# Side-chain swaps in a minibinder against a tail assembly chaperone

The target is a tail assembly chaperone.

Target sequence: MAYRITPAHSEKAKVQIEFEAEDGTIHTLNVRKWHYRPKAVVLESLKWVTEQEALVKSGERKDEPTDLDLMVFTLGLVQPDLAPIVEQLSLGEQFEIWQAWTGAITADDTDTSGATAAPADEAPEAS

Starting binder: MTQREIFLRFYERAKKAKNDEELEALVRELIAEFREAMGLEPGKGNIELFHRIMFYLGLLSPASEEDLYPRTFRLVRKVLAEEQ

Modelled complex:
């Protein structure tokens, strides 16, 4: 079976995600899709998660890191100027960015809206 | 078993799933095992449960498994919605 590598310059490996800050400014994240992150970024994120888990065990951190915490940290590695702005967004807005970055929701995906978490409990309050 | 150990076992099996029916069965096992490990009552804490699963999926998803995240996302939402 022939294995084909997705080129790094391919539009298929990249995503642009627009969001509006509280002040009305429109920003655009220009990132490789989550699954095409550079190896150094993946390793730094894994190191960070390991460190946070240790802080939880020691009691220095209250709660385990969430998927949104992982996203914001990783964004700080690849878009450091915009990561602090994303960190200040509501949890719902952060979740929309997460879904777009991971490919859970795309422009062509009609299965579900990208605004909500699983339906059982109310979504976490926006920060 | 720890959440990490449960997820890693799911992940290795999910890579071998041949279709969405096989993946859905693995997702149902994953949800049940995570619920037990987290001490969650049936139908309770599904938002927390969902985000914990997506955390591990995001942490471990290499490029060769690009489609696994959206497929698992959809199946977890489906299974948790059935519990409501």
């Amino acid at each position: 079976m022939a294995y084909r590598i997705t080129p790094a310059h391919s539009e298929k490996a990249k995503v642009q995600i627009e969001f509006e800050a509280e002040d009305g400014t429109i920003h655009t994240l220009n990132v490789r899709k989550w699954h095409y992150r550079p190896k150094a970024v993946v390793l730094e994120s894994l190191k960070w998660v390991t460190e946070q888990e240790a802080l939880v065990k020691s009691g220095e951190r209250k709660d385990e890191p969430t998927d949104l915490d992982l996203m914001v940290f990783t964004l700080g590695l690849v878009q450091p100027d915009l990561a602090p702005i994303v960190e200040q967004l509501s949890l719902g807005e952060q979740f929309e960015i997460w879904q777009a970055w991971t490919g859970a929701i795309t422009a062509d995906d009609t299965d579900t809206s990208g605004a909500t978490a699983a339906p059982a409990d109310e979504a976490p309050e926006a920060s | 078993m720890t959440q990490r150990e449960i997820f890693l076992r799911f992940y290795e099996r999910a890579k071998k799933a041949k279709n969405d029916e096989e993946l859905e069965a693995l997702v149902r096992e994953l949800i049940a095992e995570f619920r037990e490990a987290m001490g969650l009552e049936p139908g309770k804490g599904n938002i927390e449960l969902f985000h914990r699963i997506m955390f591990y999926l995001g942490l471990l998803s290499p490029a060769s498994e690009e489609d696994l995240y959206p497929r698992t996302f959809r199946l977890v939402r489906k299974v948790l919605a059935e519990e409501q």

Every structure here is predicted, and every verdict on binding is computed from the predicted interface rather than measured.

## The binder's loop beside target H35

The first mutant is P62G, in the loop joining binder helices 3 and 4, where the proline only grazes target H35. Carrying this swap, the modelled complex appears far more stable than the starting one. The binder shifts, and the backbones of its G62 and E65 hydrogen-bond to target H35, while its S61 backbone bonds to target R37. Glycine probably frees the loop to take a shape that the proline ring restricts. P62G becomes the reference, the best design so far, on which further swaps are built and judged.

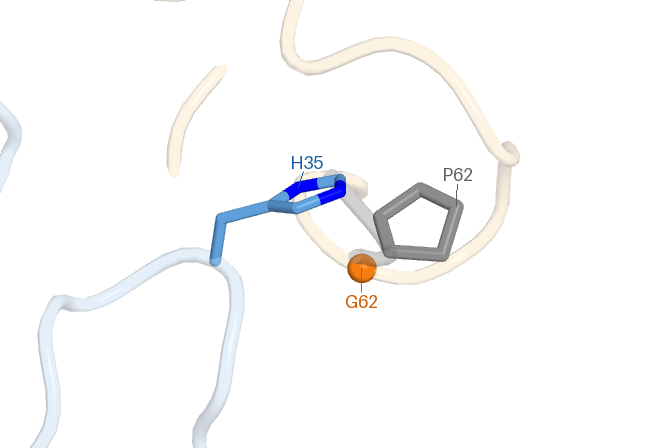
P62G beside target H35, with the old side chain in gray, the new in orange and the target's residues in blue. In every panel, a dashed line is a polar contact in that particular model; the discussion ignores those that don't recur across predictions.

A63P changes the neighbouring alanine, which has no lasting contact with the target. The prediction places it about level with the reference, so it is not kept. The proline rests against target H35 and Y36, but binder G62 and E65 give up their backbone bonds to H35. The gains and losses seem to cancel.

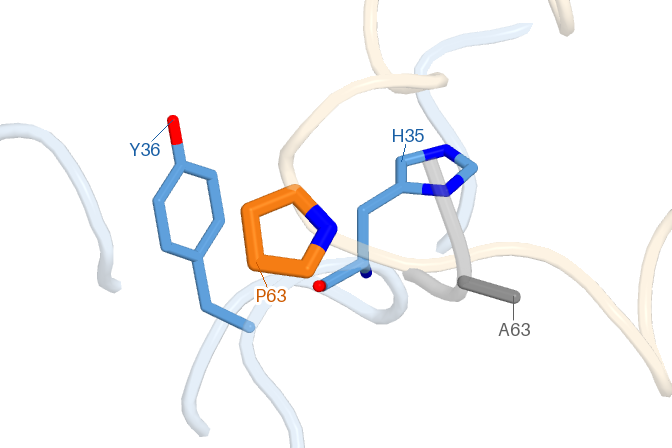
A63P with target H35 and Y36, the old binder superimposed on the new pose.

## Along binder helix 4

D67Y replaces a binder aspartate that leans on target H35. By the model's reckoning, this mutant binds about as well as the reference, and the aspartate stays. The tyrosine finds no steady partner, and the loop now bonds to H35 through binder A63 instead of G62 and E65. The aspartate's own contact is apparently dispensable.

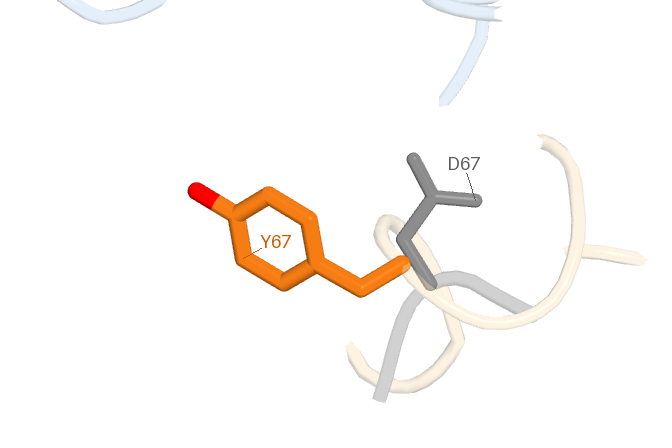
D67Y, with the old binder overlaid on the new pose and no target residue near enough to draw.

F73Y adds a hydroxyl to a ring lying against target F95, Q99 and A104. Predicted binding more or less stays put, and the reference keeps phenylalanine. Tyrosine still meets Q99 and A104, though no longer F95, which suggests that either aromatic ring serves here.

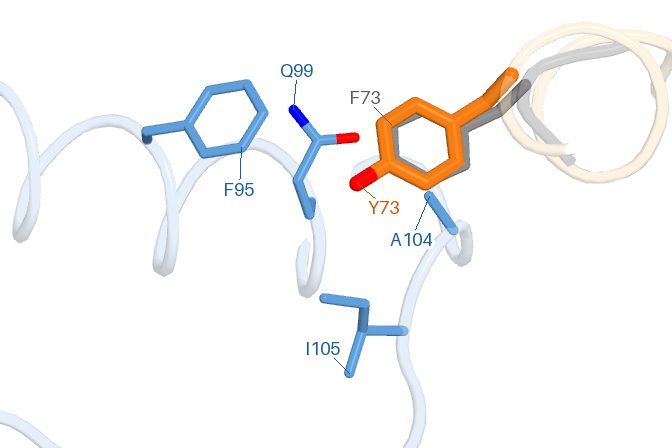
F73Y among target F95, Q99, A104 and I105.

## Binder helices 3 and 1

G58A puts a methyl group on helix 3, where the glycine offers only a backbone hydrogen bond to target W34. Under this swap, the computed affinity moves upward. Alanine keeps that bond, adds a backbone bond to target R37 and nestles against target W34 and W98. In the binder loop, A63 takes over the backbone bonding to target H35 and touches target Y36. The methyl probably fills a small hydrophobic gap by the tryptophans, and alanine also suits a helix better than glycine. The reference is now G58A/P62G.

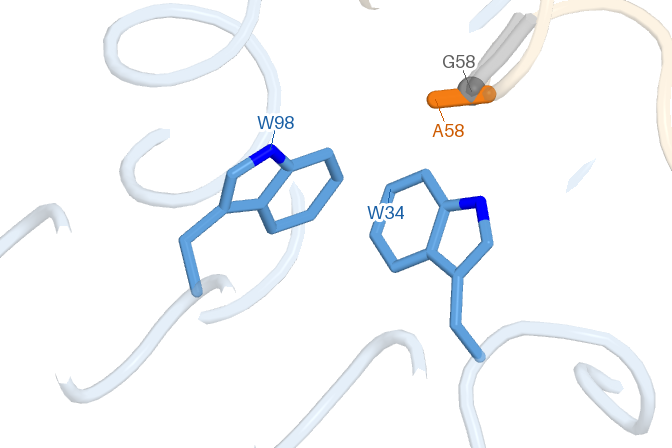
G58A next to target W34 and W98.

R4A shortens a helix 1 arginine that forms a salt bridge with target E53. With it, the predicted complex looks far less stable than the reference, and the swap is dropped. Alanine merely brushes target L46, T50 and E53. The pose moves, parting binder F50 from target F95 and binder H51 from target D67. Although binder Y56 picks up E53, the arginine may be what keeps the binder seated.

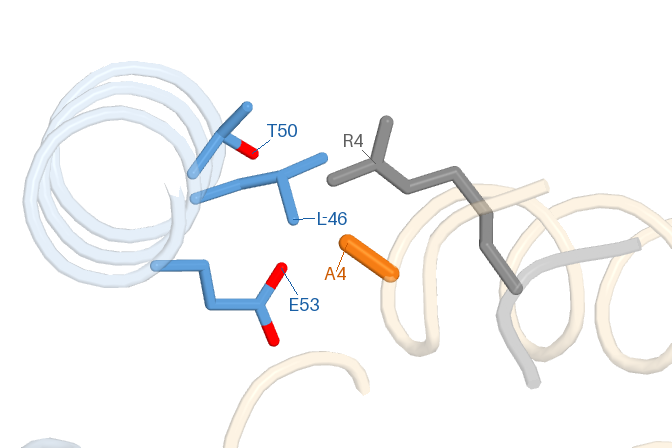
R4A with target L46, T50 and E53.

R52K alters a helix 3 arginine that lies against target E64 and hydrogen-bonds to the backbone of target P65. The calculation puts it below the reference, so arginine stays. Lysine makes a salt bridge with E64 but loses the P65 bond. Positive charge alone seems insufficient, perhaps because arginine's broad guanidinium group reaches the target backbone more easily.

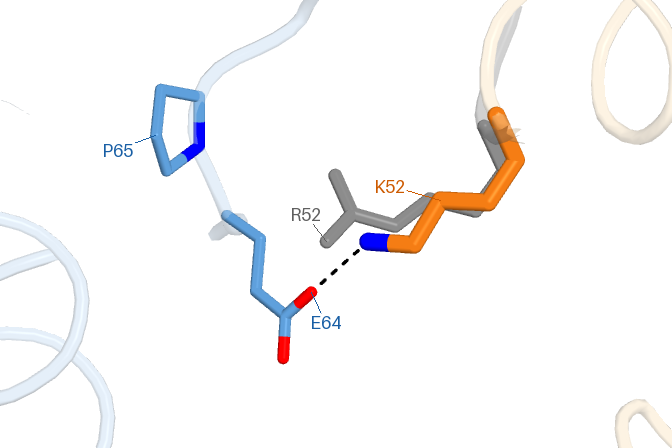
R52K beside target E64 and P65.

## Where helix 4 meets the target's aromatic residues

Y69Q replaces a tyrosine that contacts target H35, T102 and A104 and hydrogen-bonds to target W98. The model rates this mutant a much weaker binder than the reference, and it is set aside. Glutamine only skims target W34, H35 and T102. It can form hydrogen bonds, but presumably cannot stand in for the ring's broad packing surface.

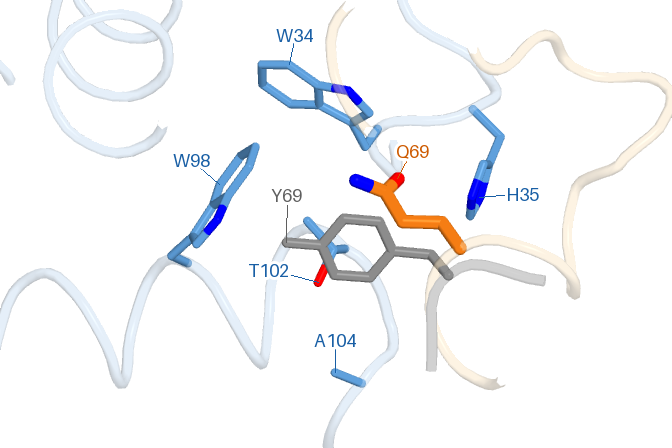
Y69Q among target W34, H35, W98, T102 and A104.

F73A removes the ring that sits against target F95, Q99 and A104. Predicted binding goes down sharply, and the reference stands. Alanine makes no stable contact, and binder Y69 also loses target A104. Since tyrosine is tolerated here, the likely cost is the vacant space where a ring covered the target and supported its neighbour.

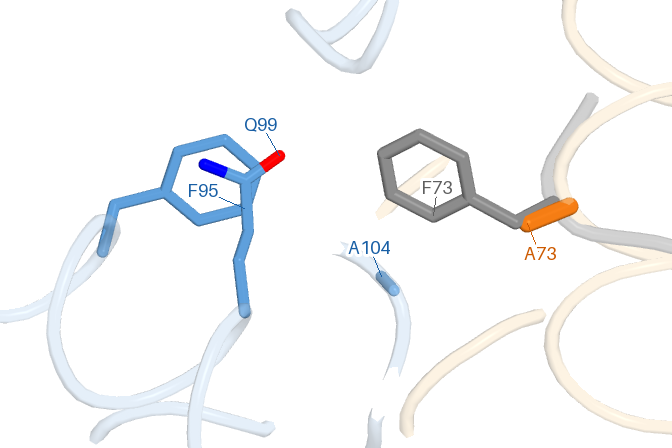
F73A with target F95, Q99 and A104.

E66D takes a methylene out of a glutamate that lies along target H35 and Y36 and hydrogen-bonds to Y36. The expected affinity moves far below the reference's, so glutamate is retained. Aspartate touches only H35, while binder A63 loses target Y36 and binder F55 loses target L70. With the charge unchanged, reach is probably what matters.

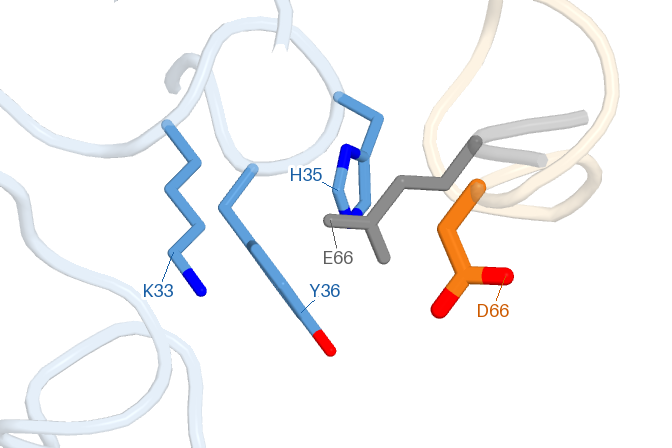
E66D near target K33, H35 and Y36.

## Around target W34, H35 and W98

A58I enlarges the helix 3 alanine that touches target W34 and W98 and bonds through its backbone to target W34 and R37. Carrying isoleucine, the modelled complex appears much less stable than the reference, and alanine stays. The new residue keeps those contacts and adds target T102 and I105, but the binder shifts, its F50 and H51 losing target F95 and D67 respectively. A gap that accepts a methyl seems too tight for a branched side chain, so local gains come at the expense of the helix's fit.

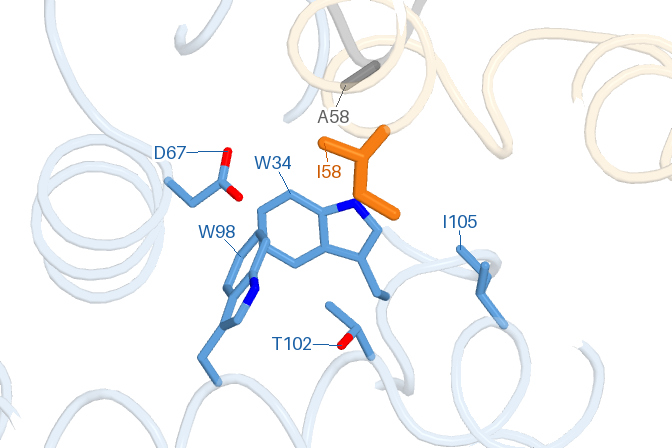
A58I among target W34, D67, W98, T102 and I105.

Y69S puts a small hydroxyl side chain in place of the tyrosine that bonds to target W98 and rests on target H35, T102 and A104. The prediction ranks it far beneath the reference, and it is discarded. Serine has no consistent partner, the pose changes, and binder A63 lets go of target H35 and Y36. A hydroxyl without the ring apparently offers little.

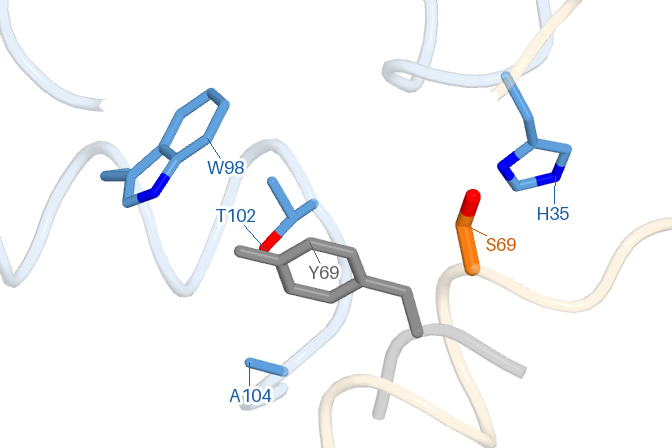
Y69S with target H35, W98, T102 and A104.

S61L changes a loop serine whose backbone hydrogen-bonds to target R37. By the model's estimate, the mutant binds far more weakly than the reference, so it is not adopted. Leucine preserves that bond and meets target H35, while binder Y69 loses its packing with H35 and binder E66 its packing with target Y36. Crowding is possible, but these modest changes do not fully explain so large a drop.

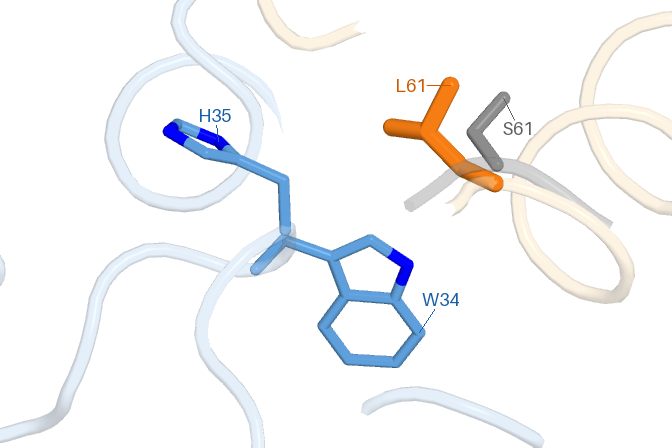
S61L beside target W34 and H35.

A63I replaces the loop alanine that now pairs backbone to backbone with target H35 and touches target Y36. Computed binding goes down, leaving the reference unchanged. In a shifted pose, isoleucine makes only glancing contact with target V42 and L46, and binder E66 loses its hydrogen bond to Y36. Compact proline is tolerated in the earlier reference, so branched bulk is the likelier difficulty.

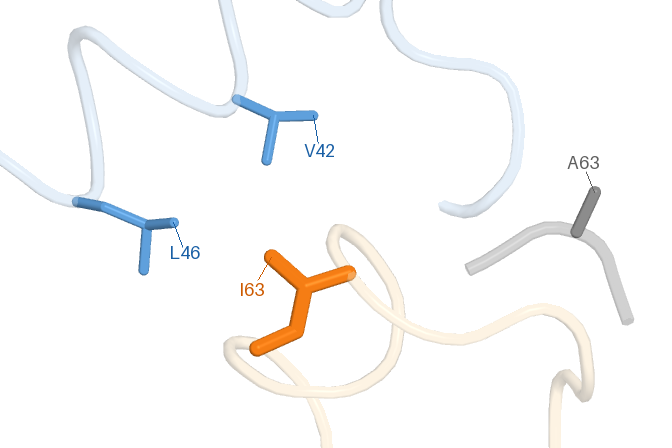
A63I with target V42 and L46, the old binder laid over the new pose.

## The target surface from F95 to I105

Y69T puts threonine where the binder's tyrosine spans target H35, T102 and A104 and bonds to target W98. Under this swap, predicted affinity moves downward, and it is not carried forward. Threonine holds only T102. That remnant of packing may be why it costs less than glutamine or serine.

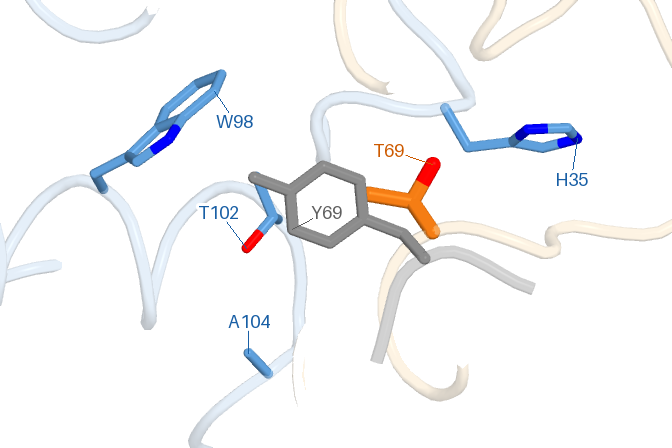
Y69T among target H35, W98, T102 and A104.

Y69F removes just the hydroxyl from the same tyrosine, with its bond to target W98 and its contacts with target H35, T102 and A104. With phenylalanine, the computed complex appears more stable than the reference. The ring keeps those contacts and now packs against W98, as does binder M54. Taken together, the swaps here suggest that the ring does the work, and that nonpolar contact suits W98 better than the hydrogen bond. Y69F joins the reference.

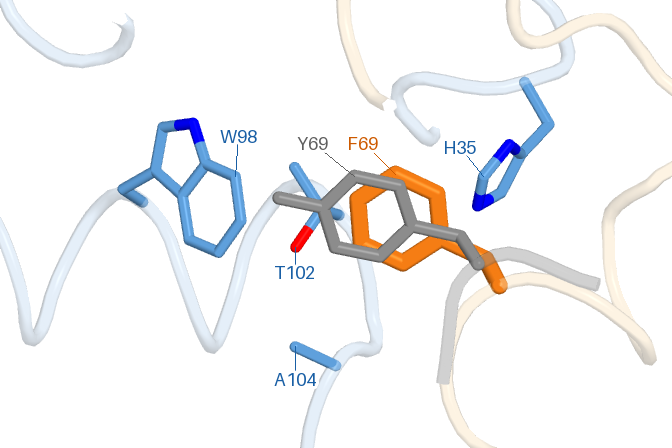
Y69F among target H35, W98, T102 and A104.

F73L substitutes an aliphatic side chain for a ring that now touches target F95, W98, Q99, A104 and I105. The model places it far below the reference, so phenylalanine remains. Leucine reaches only A104, which binder F69 ceases to touch. Hydrophobicity alone seems inadequate, and this patch probably needs the length and flat face of an aromatic ring.

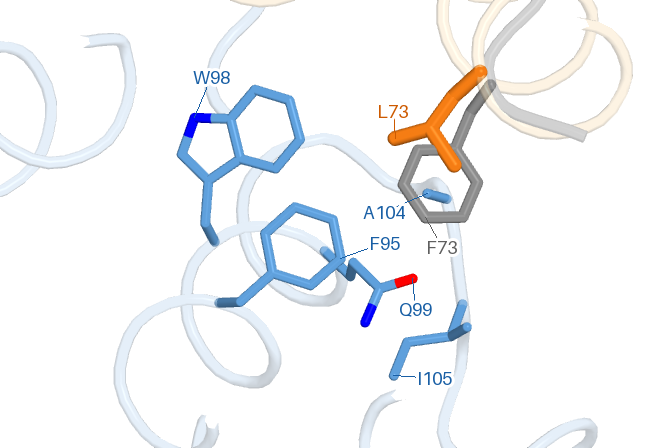
F73L with target F95, W98, Q99, A104 and I105.

## The interface as a whole

The best design is G58A/P62G/Y69F, predicted to bind far better than the start.

Final binder: MTQREIFLRFYERAKKAKNDEELEALVRELIAEFREAMGLEPGKGNIELFHRIMFYLALLSGASEEDLFPRTFRLVRKVLAEEQ

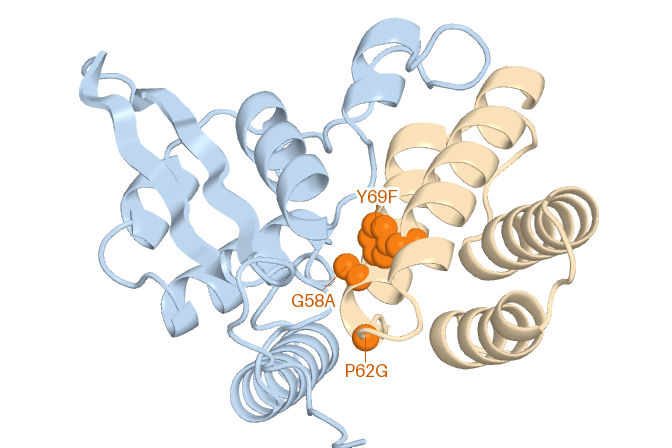
The whole final complex, with the target pale blue, the binder pale orange and the side chains that differ from the start as orange spheres.

The predictions favor aromatic rings at binder positions 69 and 73, covering the target around W98 and A104: phenylalanine at 69, and phenylalanine or tyrosine at 73. They favor alanine at 58 against the target's tryptophans, and a compact binder loop, with serine at 61, glycine at 62 and a small residue at 63, whose backbone can bond to target H35 and R37. Long polar side chains fare best at binder E66, R52 and R4, facing target Y36, P65 and E53 respectively, although R4 is not among the final model's steady contacts. Binder F55 and L59 cover the hydrophobic patch around target V49 and L70, and binder F50 and H51 meet target F95, but no swap tests these positions.

The models argue against replacing either helix 4 ring with a small, polar or aliphatic side chain, putting branched bulk at binder 58, 61 or 63, removing the arginine at 4, or shortening 52 or 66 even with the charge preserved.